Side-chain replacements in a minibinder against a DUF6985 protein

The target was a DUF6985 domain-containing protein from Eubacteriales.

Target sequence: MSKEKFLIWGRAFELNVQYDCYEDEDILPAQKVAFAFFKGEADHILNSDQEIKKYCLENNGAEIGEVIDNIFKYVIPVSIFVKRDEKKHVVAVMCNYKFDIEHGIALLFVNEKLVQIGSQDIVS

Starting binder sequence: SPLPTNNSPAELREQLENAMRILREDAAAEILSSGRSPAAILAENRRDIREISANFEAVIEKREREQ

Co-folded model of the target and the binder:
Amino acid sequence: MSKEKFLIWGRAFELNVQYDCYEDEDILPAQKVAFAFFKGEADHILNSDQEIKKYCLENNGAEIGEVIDNIFKYVIPVSIFVKRDEKKHVVAVMCNYKFDIEHGIALLFVNEKLVQIGSQDIVS
Amino acid sequence: SPLPTNNSPAELREQLENAMRILREDAAAEILSSGRSPAAILAENRRDIREISANFEAVIEKREREQ
């Protein structure tokens, strides 16, 4: 299990990188490539907290109010998940979510573009 | 499991400790950088920690019952 450094929404994290594979299988070369491309774009695609703030306000605006000043009161990245895919780079940032610790949040990236924010189940 | 983090009670406790550390670091940074009262910032921080701790503990108890 490897740890990698990321700047996410302006804060530095050291996160475990987990590859989607069975215990008796090797990581695909495509998965290593997917992570390398994601890491290369990470500063750009993980800079803005606007989309994750929007998600929190849409789902829990009643508890939060109208404005989020500090996203880390609600969402904390904990790991990177690289899906098993040979055609696309599919990488998720897995996070704790204050209002749903059980299901959390995943930010799902395909080919270095954010395509979905939802519970961690979206990476299945 | 498709989730990359193990959701054991022990791992949830580690995640809670990390969340509390981050909240404390952010409160400290706000005290140093803002014009707001340190007492107000710390009161908010204590509330934030209490709320997230309660939510983590509820899931931890659920997981312990399932073991």

Every structure and binding verdict here came from computation, and none from experiment.

The first variant was Pro4Phe, in the binder's N-terminal loop, where the proline lay against target Phe81 and Met94. Predicted binding was improved, and this became the baseline. Phe4 nestled among target Val78, Met94, Cys95, Gly104 and Gln120, with a backbone hydrogen bond to Gln120, and binder Thr5 gained a hydrogen bond to the same glutamine. The larger aromatic ring probably filled this mostly nonpolar patch better, and unlike proline, phenylalanine has a backbone NH available for bonding.

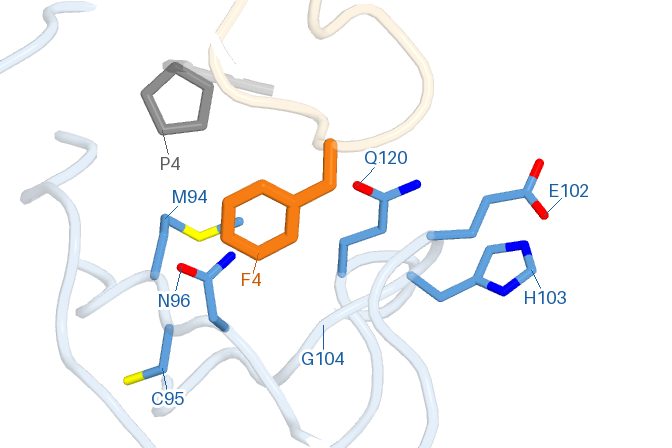
Pro4Phe near target Met94, Cys95, Gly104 and Gln120, with the old side chain gray, the new one orange and target residues blue. Dashes in these pictures mark polar contacts in a single prediction; the text goes by what most predictions agree on, which may be fewer bonds.

Next door, Thr5Ser replaced the threonine that hydrogen-bonded to target Gln120. Predicted binding was essentially unchanged, so the baseline stayed. Ser5 bonded to Gln120 too, including through the backbone, suggesting that the methyl group of threonine added little.

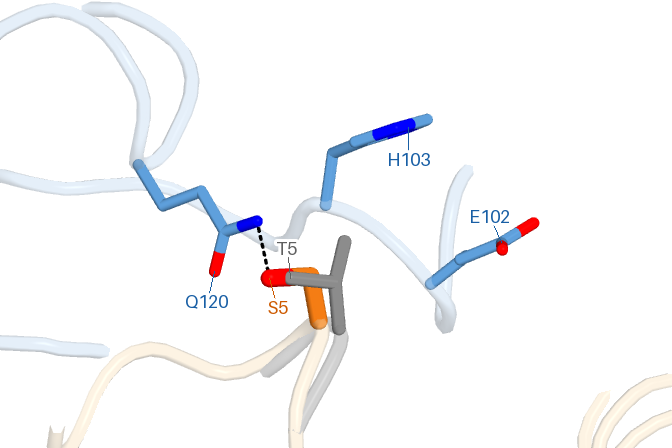
Thr5Ser beside target Glu102, His103 and Gln120.

Leu12Ile altered a helix 1 residue that only grazed target Ile101. Predicted binding was much weaker, and the variant could not be placed reliably on the target. So faint a contact did not explain the loss. Isoleucine branches closer to the backbone and may have disturbed the binder's own packing.

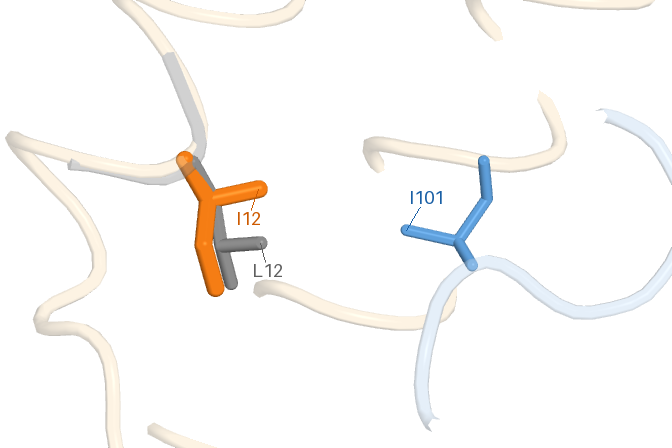
Leu12Ile overlaid on the baseline pose, next to target Ile101.

Phe4His + Thr5Gln + Phe56Asn involved both the loop and helix 2. Phe4 had occupied the patch around target Met94, Thr5 had bonded to target Gln120, and Phe56 had rested on target Asn96 and Ile101. By the model, this variant was far less likely to bind. No dependable complex emerged. Making both phenylalanines polar plausibly sacrificed buried hydrophobic surface, though the three effects could not be separated.

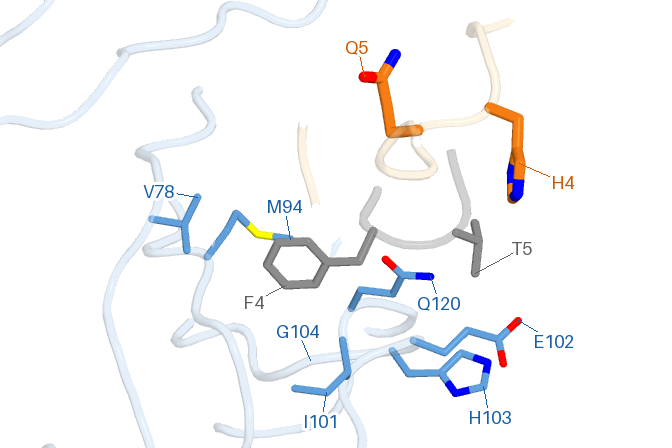
Phe4His + Thr5Gln on the baseline pose, with target Val78, Met94, Gly104 and Gln120.

In Pro2Gln + Glu25Trp + Phe56Met, the outgoing residues were a loop proline touching target Phe81, a helix 1 glutamate salt-bridged to target Arg11, and the ring over target Asn96 and Ile101. The combination was predicted to be strongly deleterious, and its binding geometry was uncertain. Tryptophan cannot form a salt bridge, methionine lacks a flat face, and glutamine is more polar and flexible than proline, so any of them could have contributed.

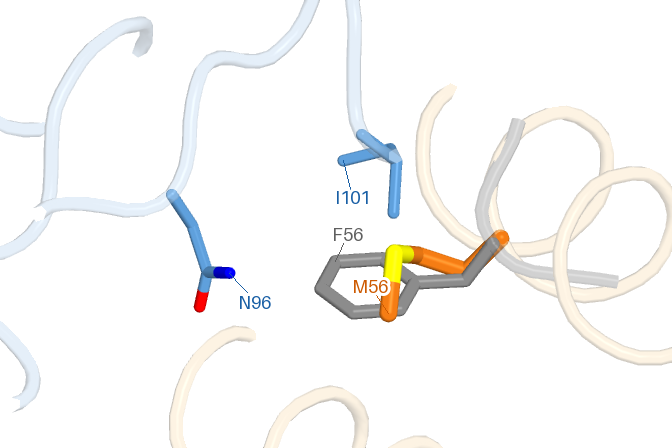
Phe56Met superimposed on the baseline pose, beside target Asn96 and Ile101.

Asn18Gln + Ile22Glu + Leu23Ala fell entirely within helix 1. Asn18 had brushed target Ile76, Ile22 had leaned on it, and Leu23 had lain against target Lys73. Predicted binding was greatly reduced, with no trustworthy pose to inspect. A carboxylate facing nonpolar Ile76 and a shortened side chain beside Lys73 were both plausible costs, but neither was tested alone.

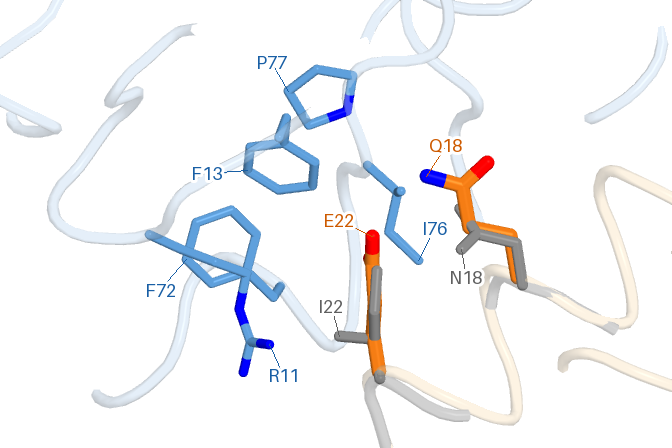
Asn18Gln + Ile22Glu on the baseline pose, near target Arg11, Phe13, Phe72 and Ile76.

Thr5Ser + Asn7Leu paired two loop replacements, at the threonine bonded to target Gln120 and at an asparagine with no lasting target contact. The pair was predicted to be about neutral and was not kept. Ser5 only skimmed target Glu102 and Gln120, Leu7 found no steady partner, and binder Lys62 gained packing against Glu102. These small shifts may have offset one another.

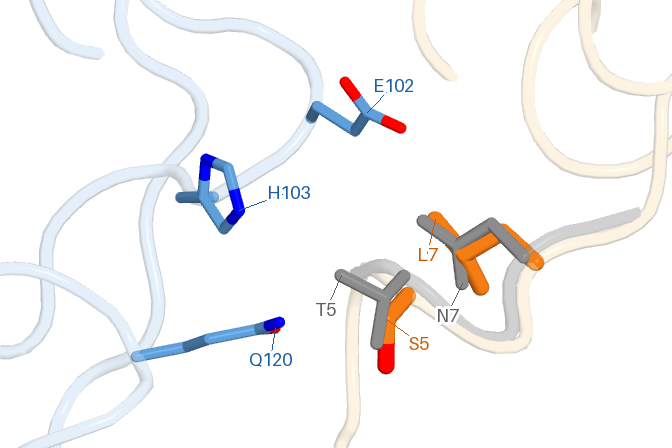
Thr5Ser + Asn7Leu with target Glu102, His103 and Gln120.

Leu3Met + Ala19Ser + Asp48Lys came next. Loop residue Leu3 had rested against target Gln120, Ala19 in helix 1 had just reached target Ile76, and Asp48 in helix 2 had formed a salt bridge with target Lys73. The variant was far inferior by the score, and its placement was unresolved. Turning an attraction to Lys73 into a repulsion was a likely cause, although the other replacements could have mattered too.

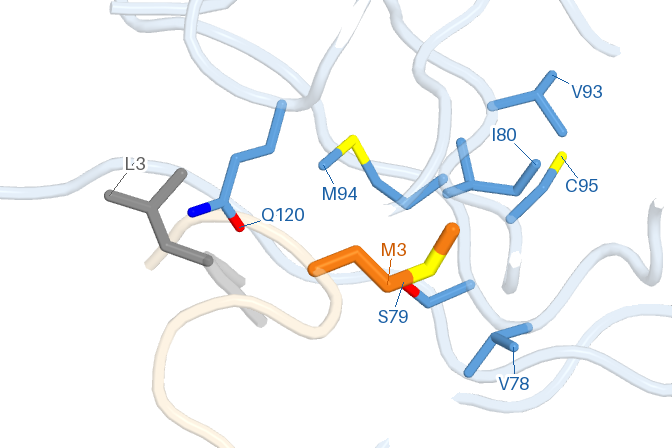
Leu3Met overlaid on the baseline pose, with target Val78, Met94 and Gln120.

Leu3Asn + Phe56His put polar groups in place of the leucine on target Gln120 and the phenylalanine on target Asn96 and Ile101. Predicted binding was sharply reduced. Asn3 made only glancing contact with target Asp20, while His56 kept Ile101 and hydrogen-bonded to Asn96. Elsewhere in the binder, Asn55 gained packing against Ile101 and Gln15 lost its packing against Asn96. The new hydrogen bond apparently could not repay the hydrophobic contact given up across the two sites.

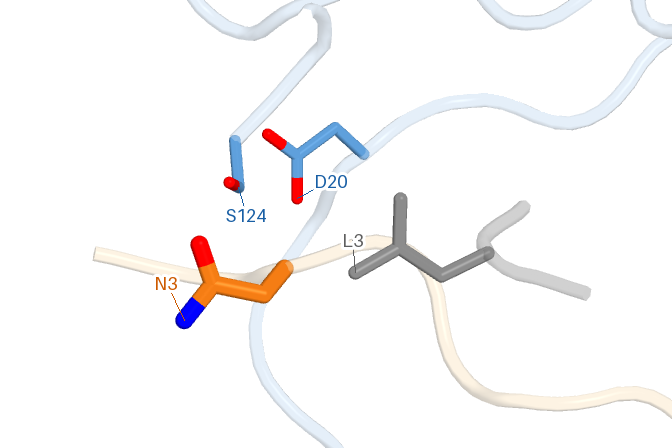
Leu3Asn near target Asp20 and Ser124, with the old binder laid onto the new pose.

Pro2His changed only the loop proline that touched target Phe81. Predicted binding was weaker. His2 held no consistent target contact, although binder Thr5 gained packing against target Gln120. Proline probably helped by offering Phe81 a compact nonpolar ring and by stiffening the end of the chain.

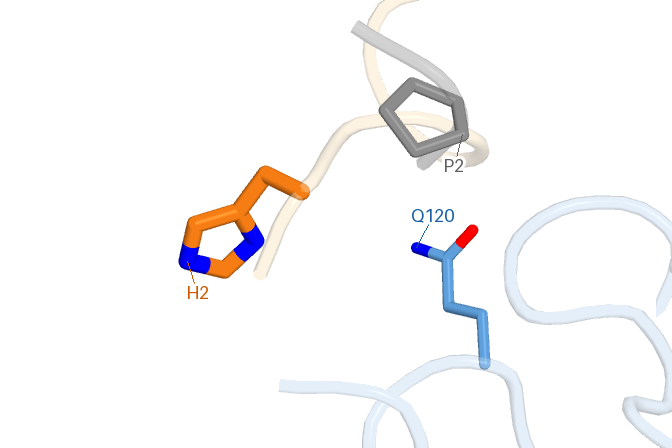
Pro2His and target Gln120, with the old binder aligned to the new pose.

Thr5Ser + Ala58Lys combined the replacement beside target Gln120 with one at a helix 2 alanine that had no steady partner on the target. Predicted binding was about the same, and the baseline stood. Ser5 made a backbone hydrogen bond to Gln120, while Lys58 stayed off the interface, presumably in solvent.

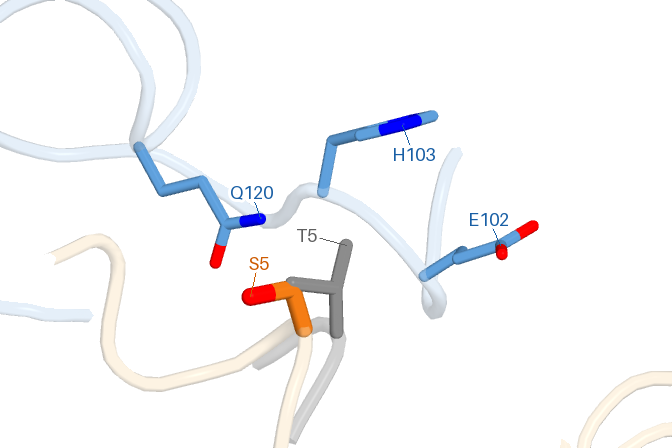
Thr5Ser shown against target Glu102, His103 and Gln120.

Leu42Glu + Asn55Ala altered helix 2, where Leu42 had no regular target contact and Asn55 hydrogen-bonded to the backbone of target Lys98. This variant was superior by the score and became the baseline, with Pro4Phe retained. Glu42 remained unengaged, and Ala55 lightly touched target Lys98 and Ile101, so the contacts did not explain the gain. Alanine favors helices more than asparagine does, and glutamate suits an exposed surface, so either might have helped the binder hold its shape.

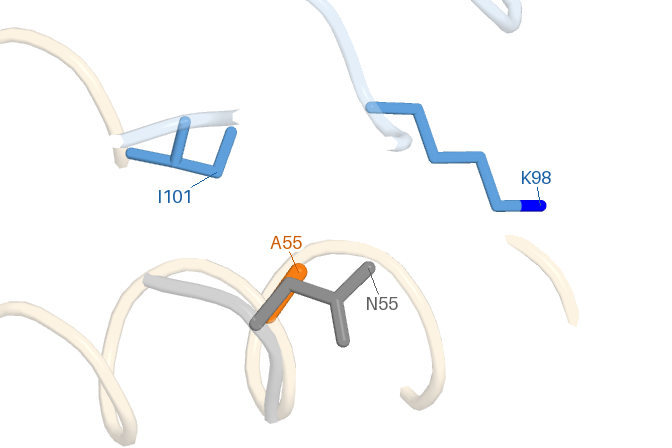
Asn55Ala beside target Lys98 and Ile101.

Thr5Ser was then applied to this baseline, in which Thr5 only grazed target Gln120. The replacement was predicted to be roughly neutral and was not adopted. Ser5 had no persistent target contact, but there had apparently been little to lose.

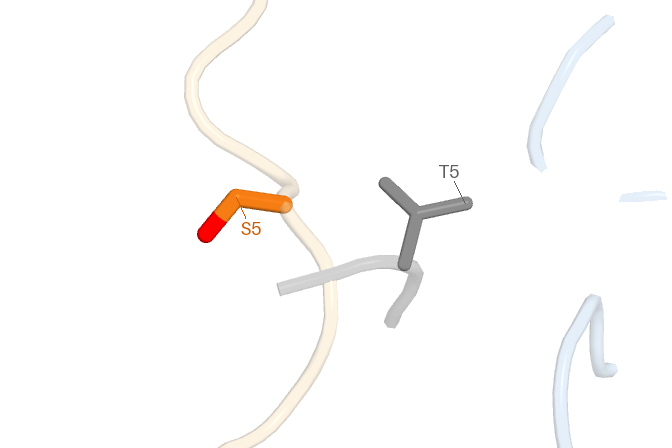
Thr5Ser with the old binder laid onto the new pose and no target residue near enough to draw.

Glu25Pro replaced the helix 1 glutamate that paired with target Arg11. By the model, the variant was less likely to bind. Pro25 scarcely reached Arg11, binder Asp26 lost its salt bridge to Arg11 and its hydrogen bond to target Asn70, and binder Gln15 came off target Val78. New contacts, including a backbone hydrogen bond from binder Ile22 to Arg11 and a salt bridge from binder Glu44 to target Lys73, did not compensate. Besides removing a charge, proline probably distorted the helix.

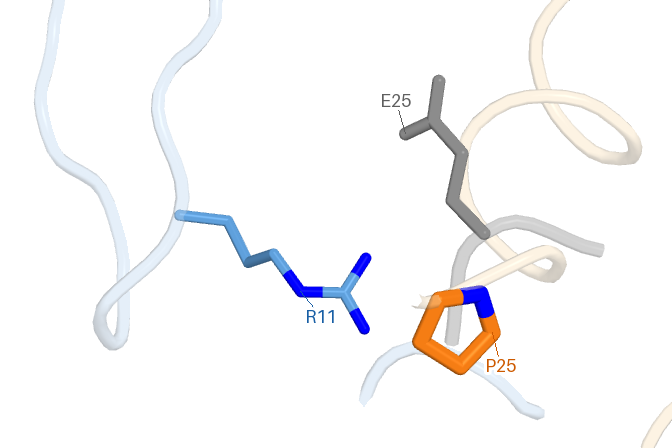
Glu25Pro next to target Arg11.

Ala58Lys was tried alone, at the helix 2 position lacking a stable target contact. Predicted binding was effectively unchanged, so alanine stayed. Lys58 did not engage the target either, which likely explained the tolerance. Binder Arg21 came close to the similarly charged target Arg11 without an evident net penalty.

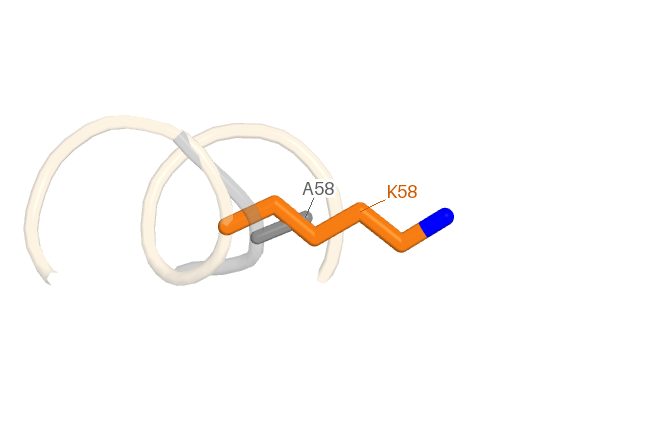
Ala58Lys, with no target residue within drawing distance.

Arg46Lys exchanged basic residues at another helix 2 site with no sustained target contact. It was about level with the baseline by the score and was set aside. Lys46 also stayed clear of the target, and keeping the positive charge presumably left the surroundings much as they were.

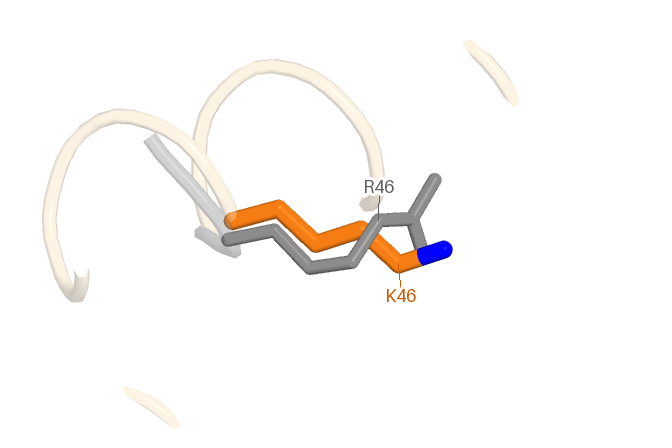
Arg46Lys, with no target residue close enough to show.

Asn6Asp + Asn7Leu + Leu32Lys changed two loop residues and one in helix 1, none of them in steady contact with the target. Predicted binding was stronger, and all three entered the baseline. The new side chains made no steady contacts either, but binder Ser1 gained a backbone hydrogen bond to target Gln18, while Pro2 and Leu3 regained their packing against target Phe81 and Gln120, respectively. Binder Phe4 lost packing against Gln120, as did binder Gln15 against target Val78. The benefit may have come indirectly, from a better seated loop. No single replacement could be credited, and Asn7Leu had been neutral earlier alongside Thr5Ser.

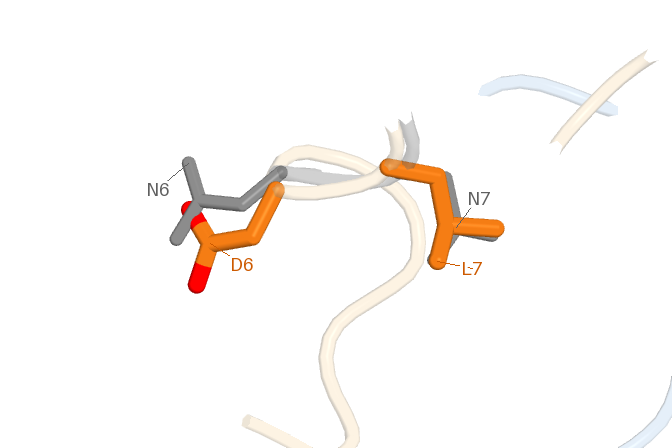
Asn6Asp + Asn7Leu, with no target residue near enough to appear.

Glu51Asp shortened the helix 2 acid that formed a salt bridge with target Lys98. Predicted binding was little changed, and glutamate was retained. Asp51 preserved the bridge and also packed against Lys98, whose long, flexible side chain could probably meet either acid.

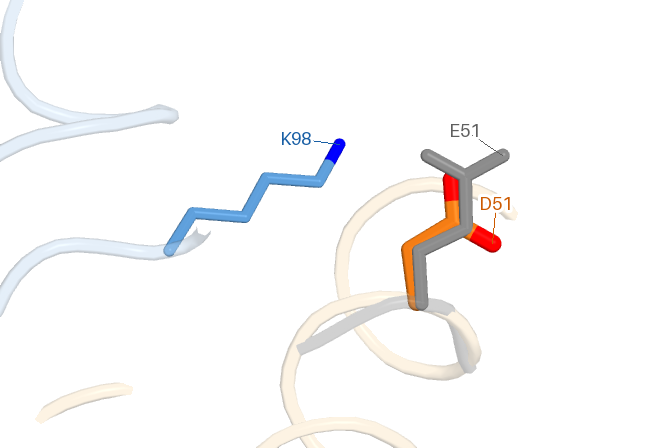
Glu51Asp alongside target Lys98.

Phe56Gln replaced only the helix 2 ring that covered target Asn96 and Ile101. It was predicted to be highly deleterious. Gln56 hydrogen-bonded to Asn96 but no longer packed against either residue. Binder Ile22 gained contact with target Phe72, while binder Ser1 and Thr5 lost their hydrogen bonds to target Gln18 and Gln120. This suggested that a polar bond was a poor substitute for the phenyl ring, consistent with the combinations containing asparagine, methionine or histidine here.

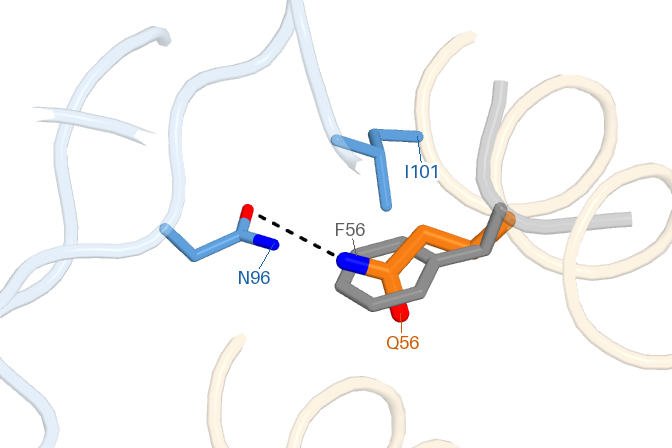
Phe56Gln beside target Asn96 and Ile101.

The best design overall carried Pro4Phe + Asn6Asp + Asn7Leu + Leu32Lys + Leu42Glu + Asn55Ala. Its predicted binding was much stronger than that of the starting design, and its interface was modelled with confidence.

Final binder sequence: SPLFTDLSPAELREQLENAMRILREDAAAEIKSSGRSPAAIEAENRRDIREISAAFEAVIEKREREQ

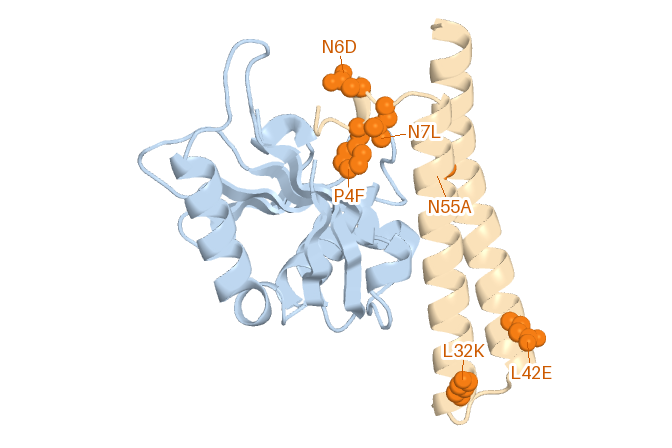
The whole final complex, with the target pale blue, the binder pale orange and side chains that differ from the start as orange spheres.

Taken together, the predictions favored two phenylalanines on the binder, each supported by a single replacement: Phe4 against target Val78, Met94, Cys95 and Gly104, and Phe56 against target Asn96 and Ile101. They also preferred proline to histidine at binder position 2, beside target Phe81. Nonpolar Leu3, Ile22 and Leu23 lay against target Gln120, Ile76 and Lys73, respectively, although they were replaced only in combinations.

Around this packing, the favored design met the target's basic residues with acids: Glu25 and Asp26 for Arg11, Asp48 for Lys73, and either glutamate or aspartate at position 51 for Lys98. Binder Lys62 and Arg63 paired with target Glu102, and binder Gln15 bonded to target Asn96, but these three, like Asp26, were never varied. Binder positions 5, 46 and 58 tolerated serine, lysine and lysine, respectively, and position 55 could do without its hydrogen bond. The predictions argued against giving up either phenylalanine, putting proline at position 25 or isoleucine at position 12, and, less directly, placing an acid against target Ile76 or a positive charge opposite target Lys73.